Student: The target is a bacterial winged helix-turn-helix domain-containing protein, with this sequence: MFKERREYMTELNPFKDNDPAIIQRLVFNLLNKGGKYSSADISIKLHISDPRGHIAKLRQKGVPILDEWCVSELGNRYKRYFIL

The starting minibinder is: EWLVRIRLALAGRLRRPTFRLSDDARGLSMSFESEPAPAPPAEAGRARIRVRRAGEPEREFSMYFAPNADSSDPGVRALAEVIARRLAAKLAAQ

The two are predicted to dock like this:
Amino acid sequence: MFKERREYMTELNPFKDNDPAIIQRLVFNLLNKGGKYSSADISIKLHISDPRGHIAKLRQKGVPILDEWCVSELGNRYKRYFIL
Amino acid sequence: EWLVRIRLALAGRLRRPTFRLSDDARGLSMSFESEPAPAPPAEAGRARIRVRRAGEPEREFSMYFAPNADSSDPGVRALAEVIARRLAAKLAAQ
């Protein structure tokens, strides 16, 4: 029995065939797998310095990226991002 | 085309509307609020989504959408319901 991903997301393709936005594609692919990630998580996994800029551009493309405020062990607020 | 449909549904209808959805079978209630985002000039709005489930703290999510030139789409509520149902299904699976 295969596991179905979110039916809504299986139809999502925000990139044209020749879109040169390579880092945006990597961020999108990571989030589209269904995990929840902070900007620090994305930076570490993808070796990029500013995931938030790429997330903003994905949102401009209409990608339904949600975020939720969380609190670190040190009491600092941060966001975790995910796609439905 | 999908991007345009999302932008239309969110940007033009949710200036200050609030609506609620309930899923009695899962014990979930959700409220949607939207406002112009106090964000950089590239964003026209933010939808804040509050989710309440019995016995759990309330959770709040945010979703941003780009400016849209046409706010006349009658499907804004229908799209918000689709988003709400998918968020509810994701949360119920946790």

Tutor: Every structure and outcome here is predicted by a model, and none has been tested experimentally.

Student: What does W2F/R86M do to the starting design?

Tutor: The pair is predicted to be tolerated, with no clear gain, so the baseline stays. Neither Trp nor Phe at binder position 2, in the first strand, keeps contact with the target. On the binder's helix, Arg86 lies against target Tyr8, whereas Met86 meets target Arg5 and Leu84. The binder also shifts, bringing its Leu79 onto target Pro64 and its Val82 onto target Tyr8. New contacts need not add up to a better design.

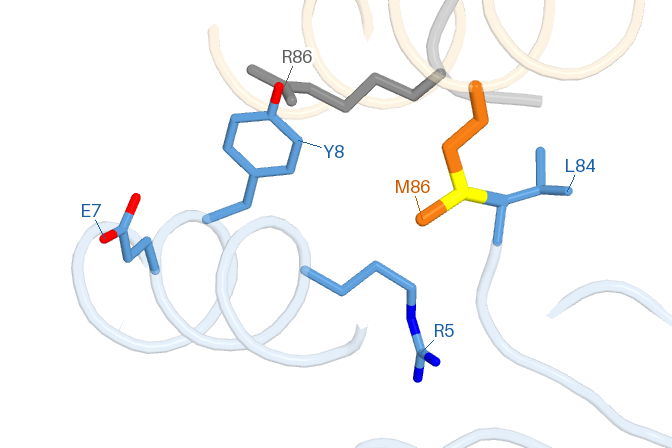
R86M is shown near target Arg5, Glu7, Tyr8 and Leu84, with the old side chain in gray, the new one in orange and the target's residues in blue. Here and below, any dashes link polar atoms that lie close in one sampled model; the discussion ignores those that don't recur across predictions.

Student: What about reversing a charge on the helix with K90E?

Tutor: Predicted affinity is about the same, and the mutation is not kept. Binder Lys90 only grazes target Gly34, Lys36, Phe82 and Leu84, and Glu90 just brushes Lys36 and Leu84. An acid near a lysine might seem attractive, but no salt bridge appears, which suggests that charge here matters little in this pose.

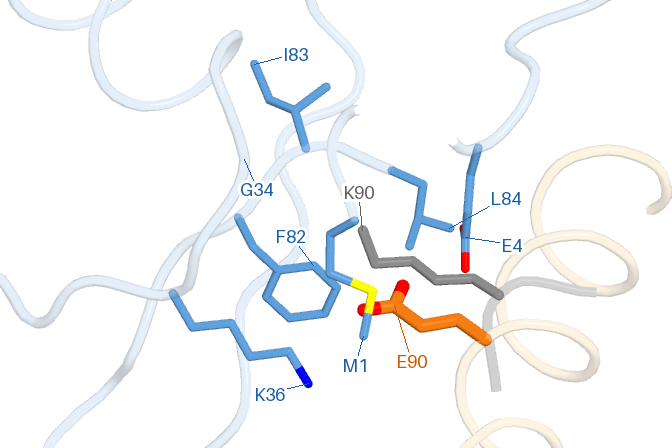
K90E is shown with nearby target residues, including Gly34, Lys36, Phe82 and Leu84.

Student: How does I6A/L87A fare?

Tutor: Predicted affinity decreases, so the starting design remains the baseline. Binder Leu87, on the helix, rests against target Leu84, while Ile6, in the first strand, has no lasting contact with the target. The variant cannot be placed reliably, so there are no new contacts to inspect. Alanine may be too short to sustain the leucine's hydrophobic contact, but trimming Ile6 could also loosen the binder's own fold.

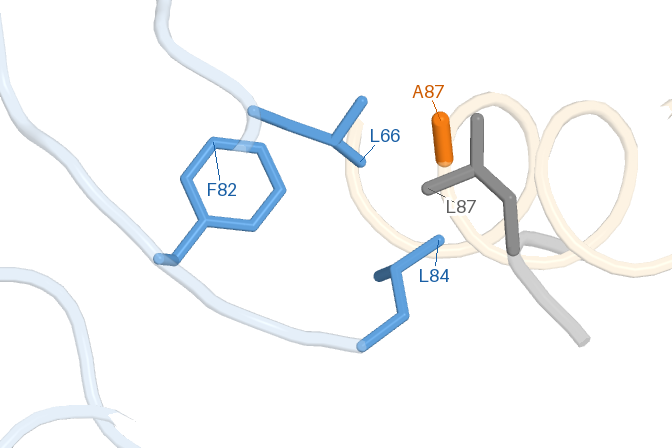
L87A is shown beside target Leu66, Phe82 and Leu84.

Student: And F61L/V82E?

Tutor: That variant is expected to be a weaker binder and is dropped. Binder Phe61 sits in the sixth strand, against target Glu68 and Phe82. Its neighbor Ser62 hydrogen bonds backbone to backbone with target Asp67, as paired strands do. Binder Val82, on the helix, makes no consistent contact. The variant's pose is uncertain. Leucine may cover the target less well than a broad aromatic ring, though this step cannot separate the mutations.

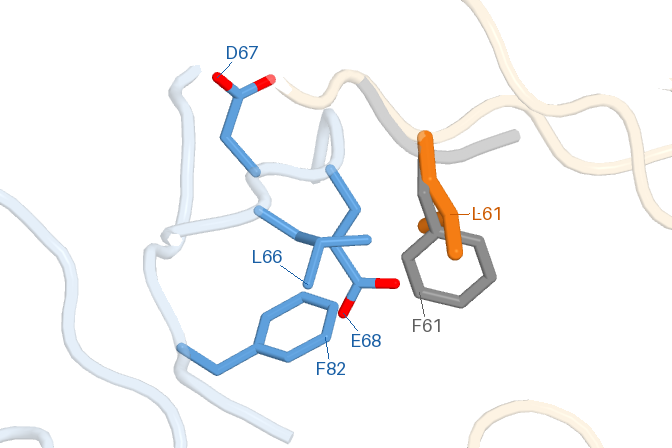
F61L is shown beside target Leu66, Asp67, Glu68 and Phe82.

Student: What happens with A69L?

Tutor: It is predicted to be advantageous and becomes the baseline. Position 69 lies in a binder loop, and neither alanine nor leucine holds a contact with the target at this step. The gains appear on the binder's helix, where Ile83 and Lys90 now settle against target Leu84. The larger side chain may help position the helix, but that indirect effect is an inference.

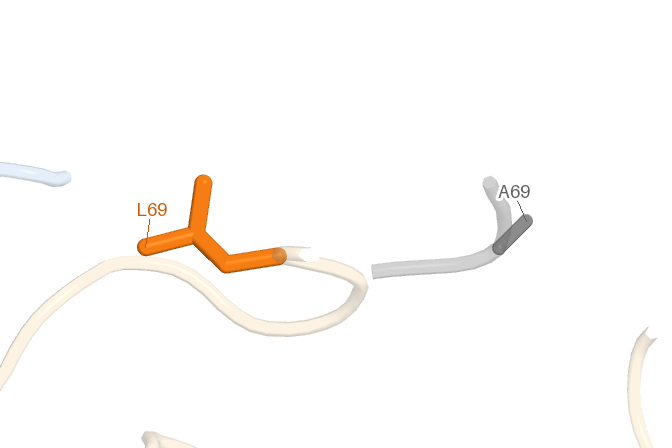
A69L is shown with the old binder laid onto the new pose and no target residue close enough to be drawn.

Student: With Leu69 in place, what does M30E/K90Y do?

Tutor: Predicted affinity increases sharply, and both mutations are carried forward. At binder position 90, lysine lies against target Leu84, while tyrosine extends across Lys36, Phe82 and Leu84. An aromatic ring can suit such a patch of nonpolar side chains and lysine methylene groups. Position 30, in the fourth strand, has no stable target contact as either Met or Glu. Tyrosine offers the more visible explanation, but the mutations arrive together, so neither can take the credit.

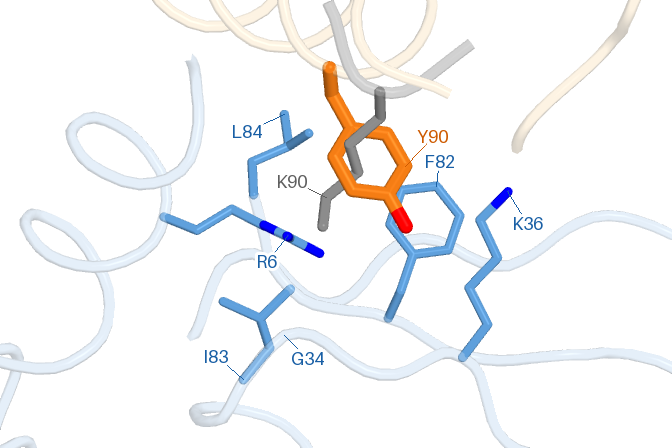
K90Y is shown with nearby target residues, including Lys36, Phe82 and Leu84.

Student: What does V82E do by itself?

Tutor: It leaves predicted affinity essentially unchanged and is not adopted. Neither valine nor glutamate at this binder helix position engages the target, so the charge can probably remain in solvent. That makes F61L the likelier cause of the loss with F61L/V82E, although the baseline has changed since then.

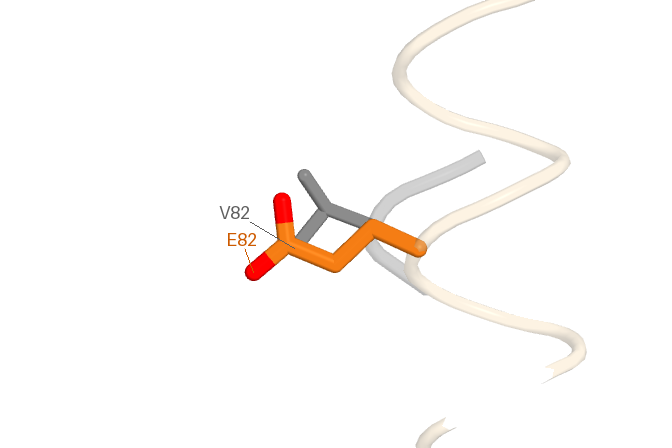
V82E is shown with no target residue close enough to be drawn.

Student: How about I49Y/P67K?

Tutor: This pair is predicted to be damaging, and the baseline holds. In the binder's fifth strand, Ile49 hardly reaches target Leu66, while Tyr49 lies firmly against it. Binder loop position 67 has no regular target contact as Pro or Lys. The pose moves, so the bulky ring may displace the binder, or losing proline may relax a useful loop shape. The added contact alone does not explain the decline.

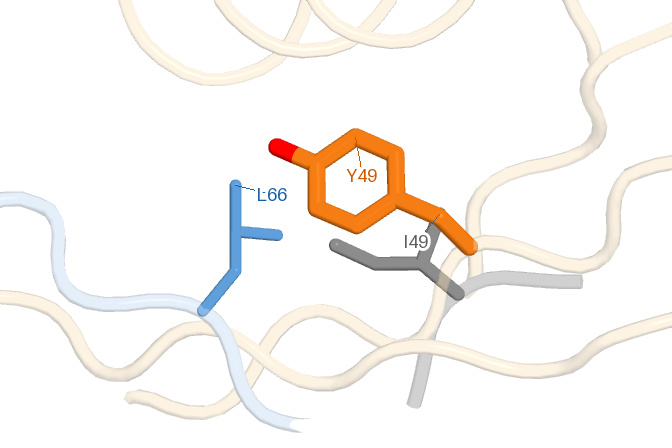
I49Y is shown beside target Leu66.

Student: What comes of introducing aspartates with R85D/Q94D?

Tutor: Predicted affinity is much lower, and neither is kept. Binder Arg85, on the helix, has no persistent target contact, and the terminal Gln94 only skims target Lys36. The variant has no dependable pose. Aspartate is poor at supporting a helix, and the pair makes the binder more negative, but the old contacts do not account for so large a loss.

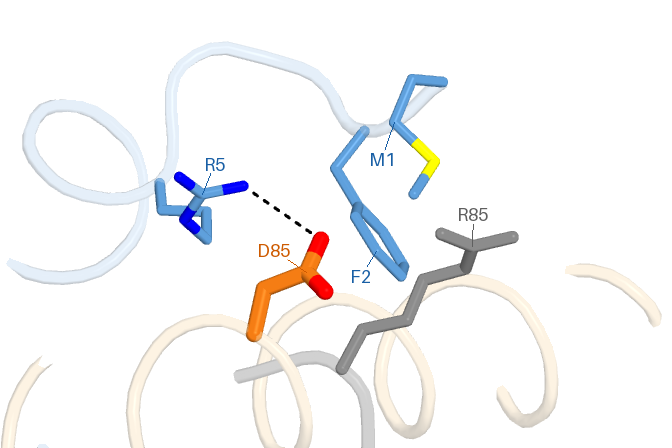
R85D is shown near target Met1, Phe2 and Arg5.

Student: And if Q94D comes with a different partner, as F61K/Q94D?

Tutor: The result is expected to be a far weaker binder, so the baseline is unchanged. The mutations replace binder Phe61, which covers target Glu68 and Phe82, and Gln94, with its faint touch on target Lys36. No trustworthy pose emerges. Lysine could in principle pair with Glu68, but it lacks the ring's flat nonpolar face, and a preference for that ring would fit the F61L result too. Still, Q94D appears in both of these heavy losses and may contribute.

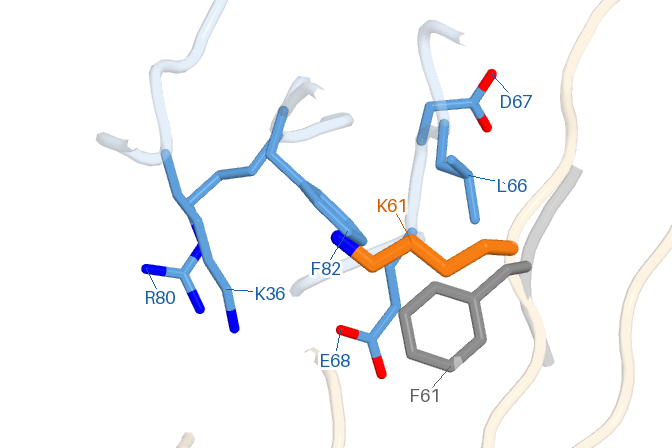
F61K is shown with the variant laid onto the earlier design's pose, near target residues including Leu66, Glu68 and Phe82.

Student: What is the prediction for E60I/P67R?

Tutor: The combination is predicted to be severely damaging and is discarded. Binder Glu60, in the sixth strand, lightly touches target Asp67 and Glu68, and Pro67 has no firm target contact. Removing an acid near other acids looks helpful, yet the variant cannot be positioned with confidence. Both variants that replace Pro67 lose ground, hinting that its rigidity matters, but each carries another mutation.

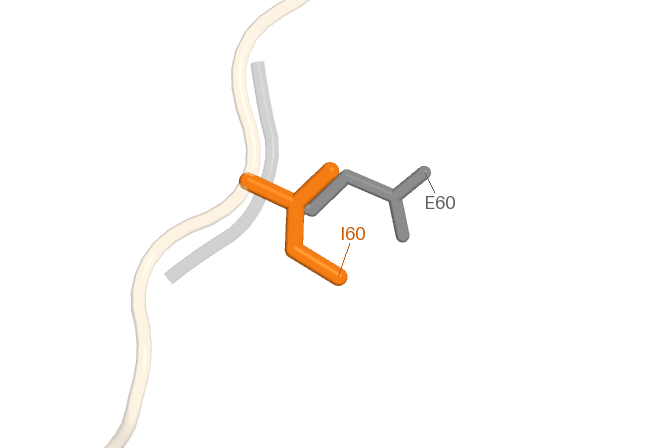
E60I is shown with no target residue close enough to be drawn.

Student: What does Y64Q change?

Tutor: It is predicted to be tolerated, without enough benefit to replace the baseline. In the binder's sixth strand, Tyr64 lies against target Arg59, and Gln64 does the same, so this contact apparently needs no aromatic ring. Elsewhere, binder Tyr90 loses its contact with target Leu84.

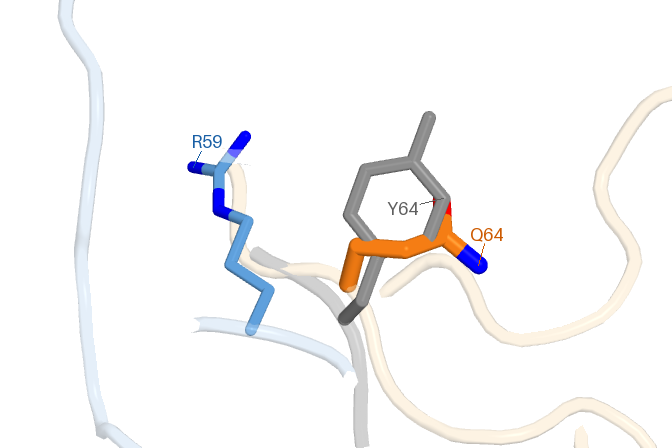
Y64Q is shown beside target Arg59.

Student: And the combination Y64Q/Y90K?

Tutor: Predicted affinity is higher, and this becomes the baseline. Binder Gln64 keeps the contact that tyrosine makes with target Arg59. The pose shifts, and binder Lys90 gives up Tyr90's contact with target Lys36, lies along Phe82 and Leu84, and hydrogen bonds to the backbone of target Ile83. Lysine suits this arrangement because its carbon chain can cover nonpolar surface while its tip donates a hydrogen bond. Since Y64Q alone is neutral, the gain points to Y90K, at least alongside Gln64.

This restores the starting residue at position 90, so the earlier jump may owe something to M30E. The value of a side chain seems to depend on the design around it.

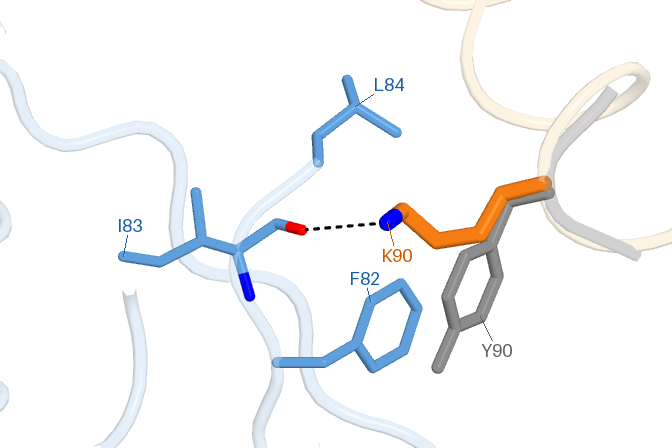
Y90K is shown beside target Phe82, Ile83 and Leu84, with the old binder laid onto the new pose.

Student: On that baseline, how does G12D/V82E do?

Tutor: There is little change in predicted affinity, so both are left out. Binder loop position 12 holds no target contact as Gly or Asp. Unlike Val82, binder Glu82 now reaches target Met9, but that contact brings no evident benefit.

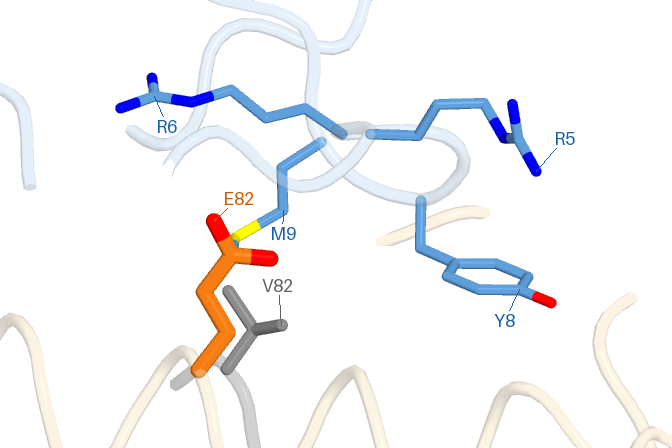
V82E is shown near target Arg5, Arg6, Tyr8 and Met9.

Student: What about A88V?

Tutor: The variant is expected to bind about as well as the baseline, which stays. Position 88 is on the binder's helix, but neither alanine nor valine engages the target, so the extra bulk probably has nothing there to grip.

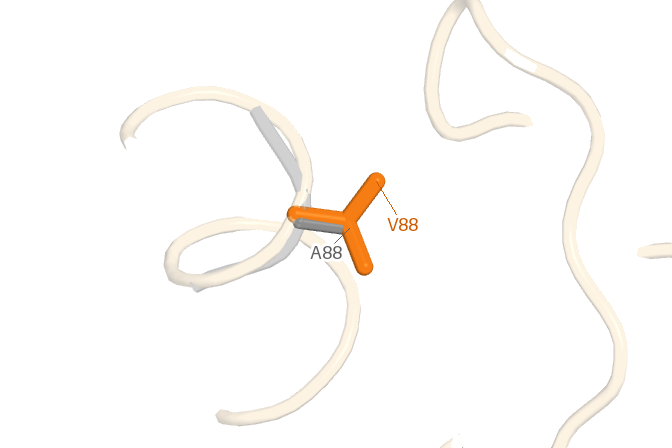
A88V is shown with no target residue close enough to be drawn.

Student: And making the helix more hydrophobic with R86L/L91F?

Tutor: Predicted affinity decreases steeply, and the pair is set aside. Binder Arg86 rests on target Met9 and Leu84, whereas Leu86 meets Phe2, Tyr8 and Leu84. Binder position 91 only brushes target Lys36 as either Leu or Phe. The pose changes, binder Leu79 leaves target Tyr8, and binder Lys90 loses its hydrogen bond to target Ile83. Those losses plausibly outweigh the new contacts. Either mutation could be responsible, and the earlier tolerance of Met86 argues against a strict need for arginine.

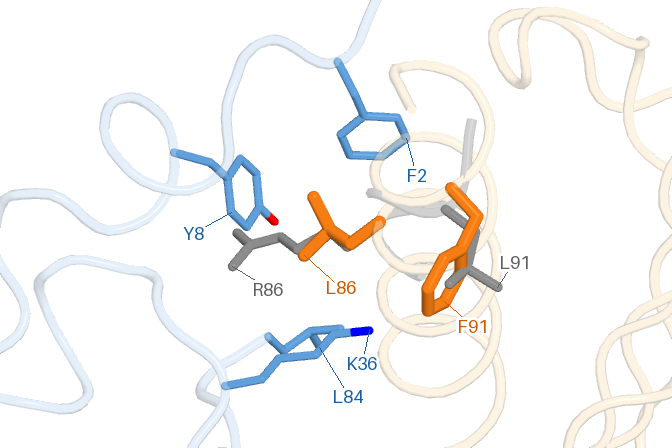
R86L/L91F is shown near target Phe2, Tyr8, Lys36 and Leu84, with the old binder laid onto the new pose.

Student: Which design is best overall?

Tutor: The one reached with Y64Q/Y90K, which differs from the start by M30E/Y64Q/A69L. It is expected to be a much stronger binder, and its interface is predicted with confidence. Its sequence is: EWLVRIRLALAGRLRRPTFRLSDDARGLSESFESEPAPAPPAEAGRARIRVRRAGEPEREFSMQFAPNLDSSDPGVRALAEVIARRLAAKLAAQ

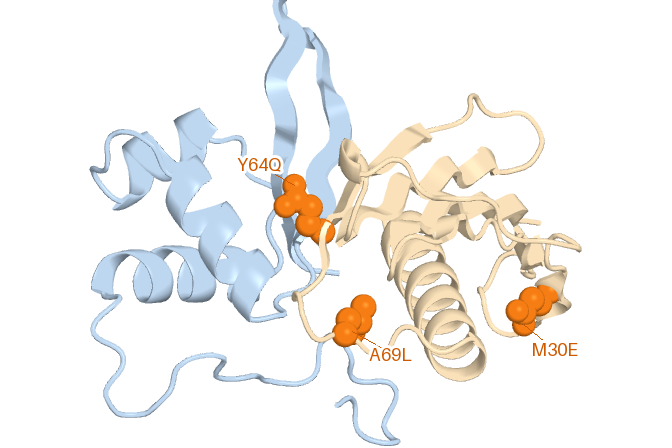
The whole final complex is shown with the target in pale blue, the binder in pale orange and side chains that differ from the start as orange spheres.

Student: So what does this target want from a binder?

Tutor: The predictions favor a strand and a helix that together cover target Leu66, Phe82 and Leu84. On the binder's strand, Ser62 pairs with the backbone of target Asp67, and Arg59 forms a salt bridge with target Glu68 despite the nearby positive Lys36 and Arg80. An aromatic Phe61 covers target Leu66, Glu68 and Phe82, and nonpolar Met63 meets Pro64 and Leu66. Binder position 64 accepts Tyr or Gln against target Arg59.

On the binder's helix, the favored design has hydrophobic Ile83 on target Leu84, Leu87 across Leu66, Phe82 and Leu84, and the long Arg86 against Met9 and Leu84. Binder Lys90 combines nonpolar contact with a hydrogen bond to the backbone of target Ile83. Binder Leu79 and loop residue Leu69 both reach target Tyr8 in the final model, and Glu30 is retained, though its role is unexplained.

The predictions disfavor variants that replace binder Phe61 or Pro67, shrink Leu87, put aspartate at position 94, or add hydrophobic residues that shift the pose, although all of that evidence comes from paired mutations. Binder positions 82 and 88 appear more forgiving.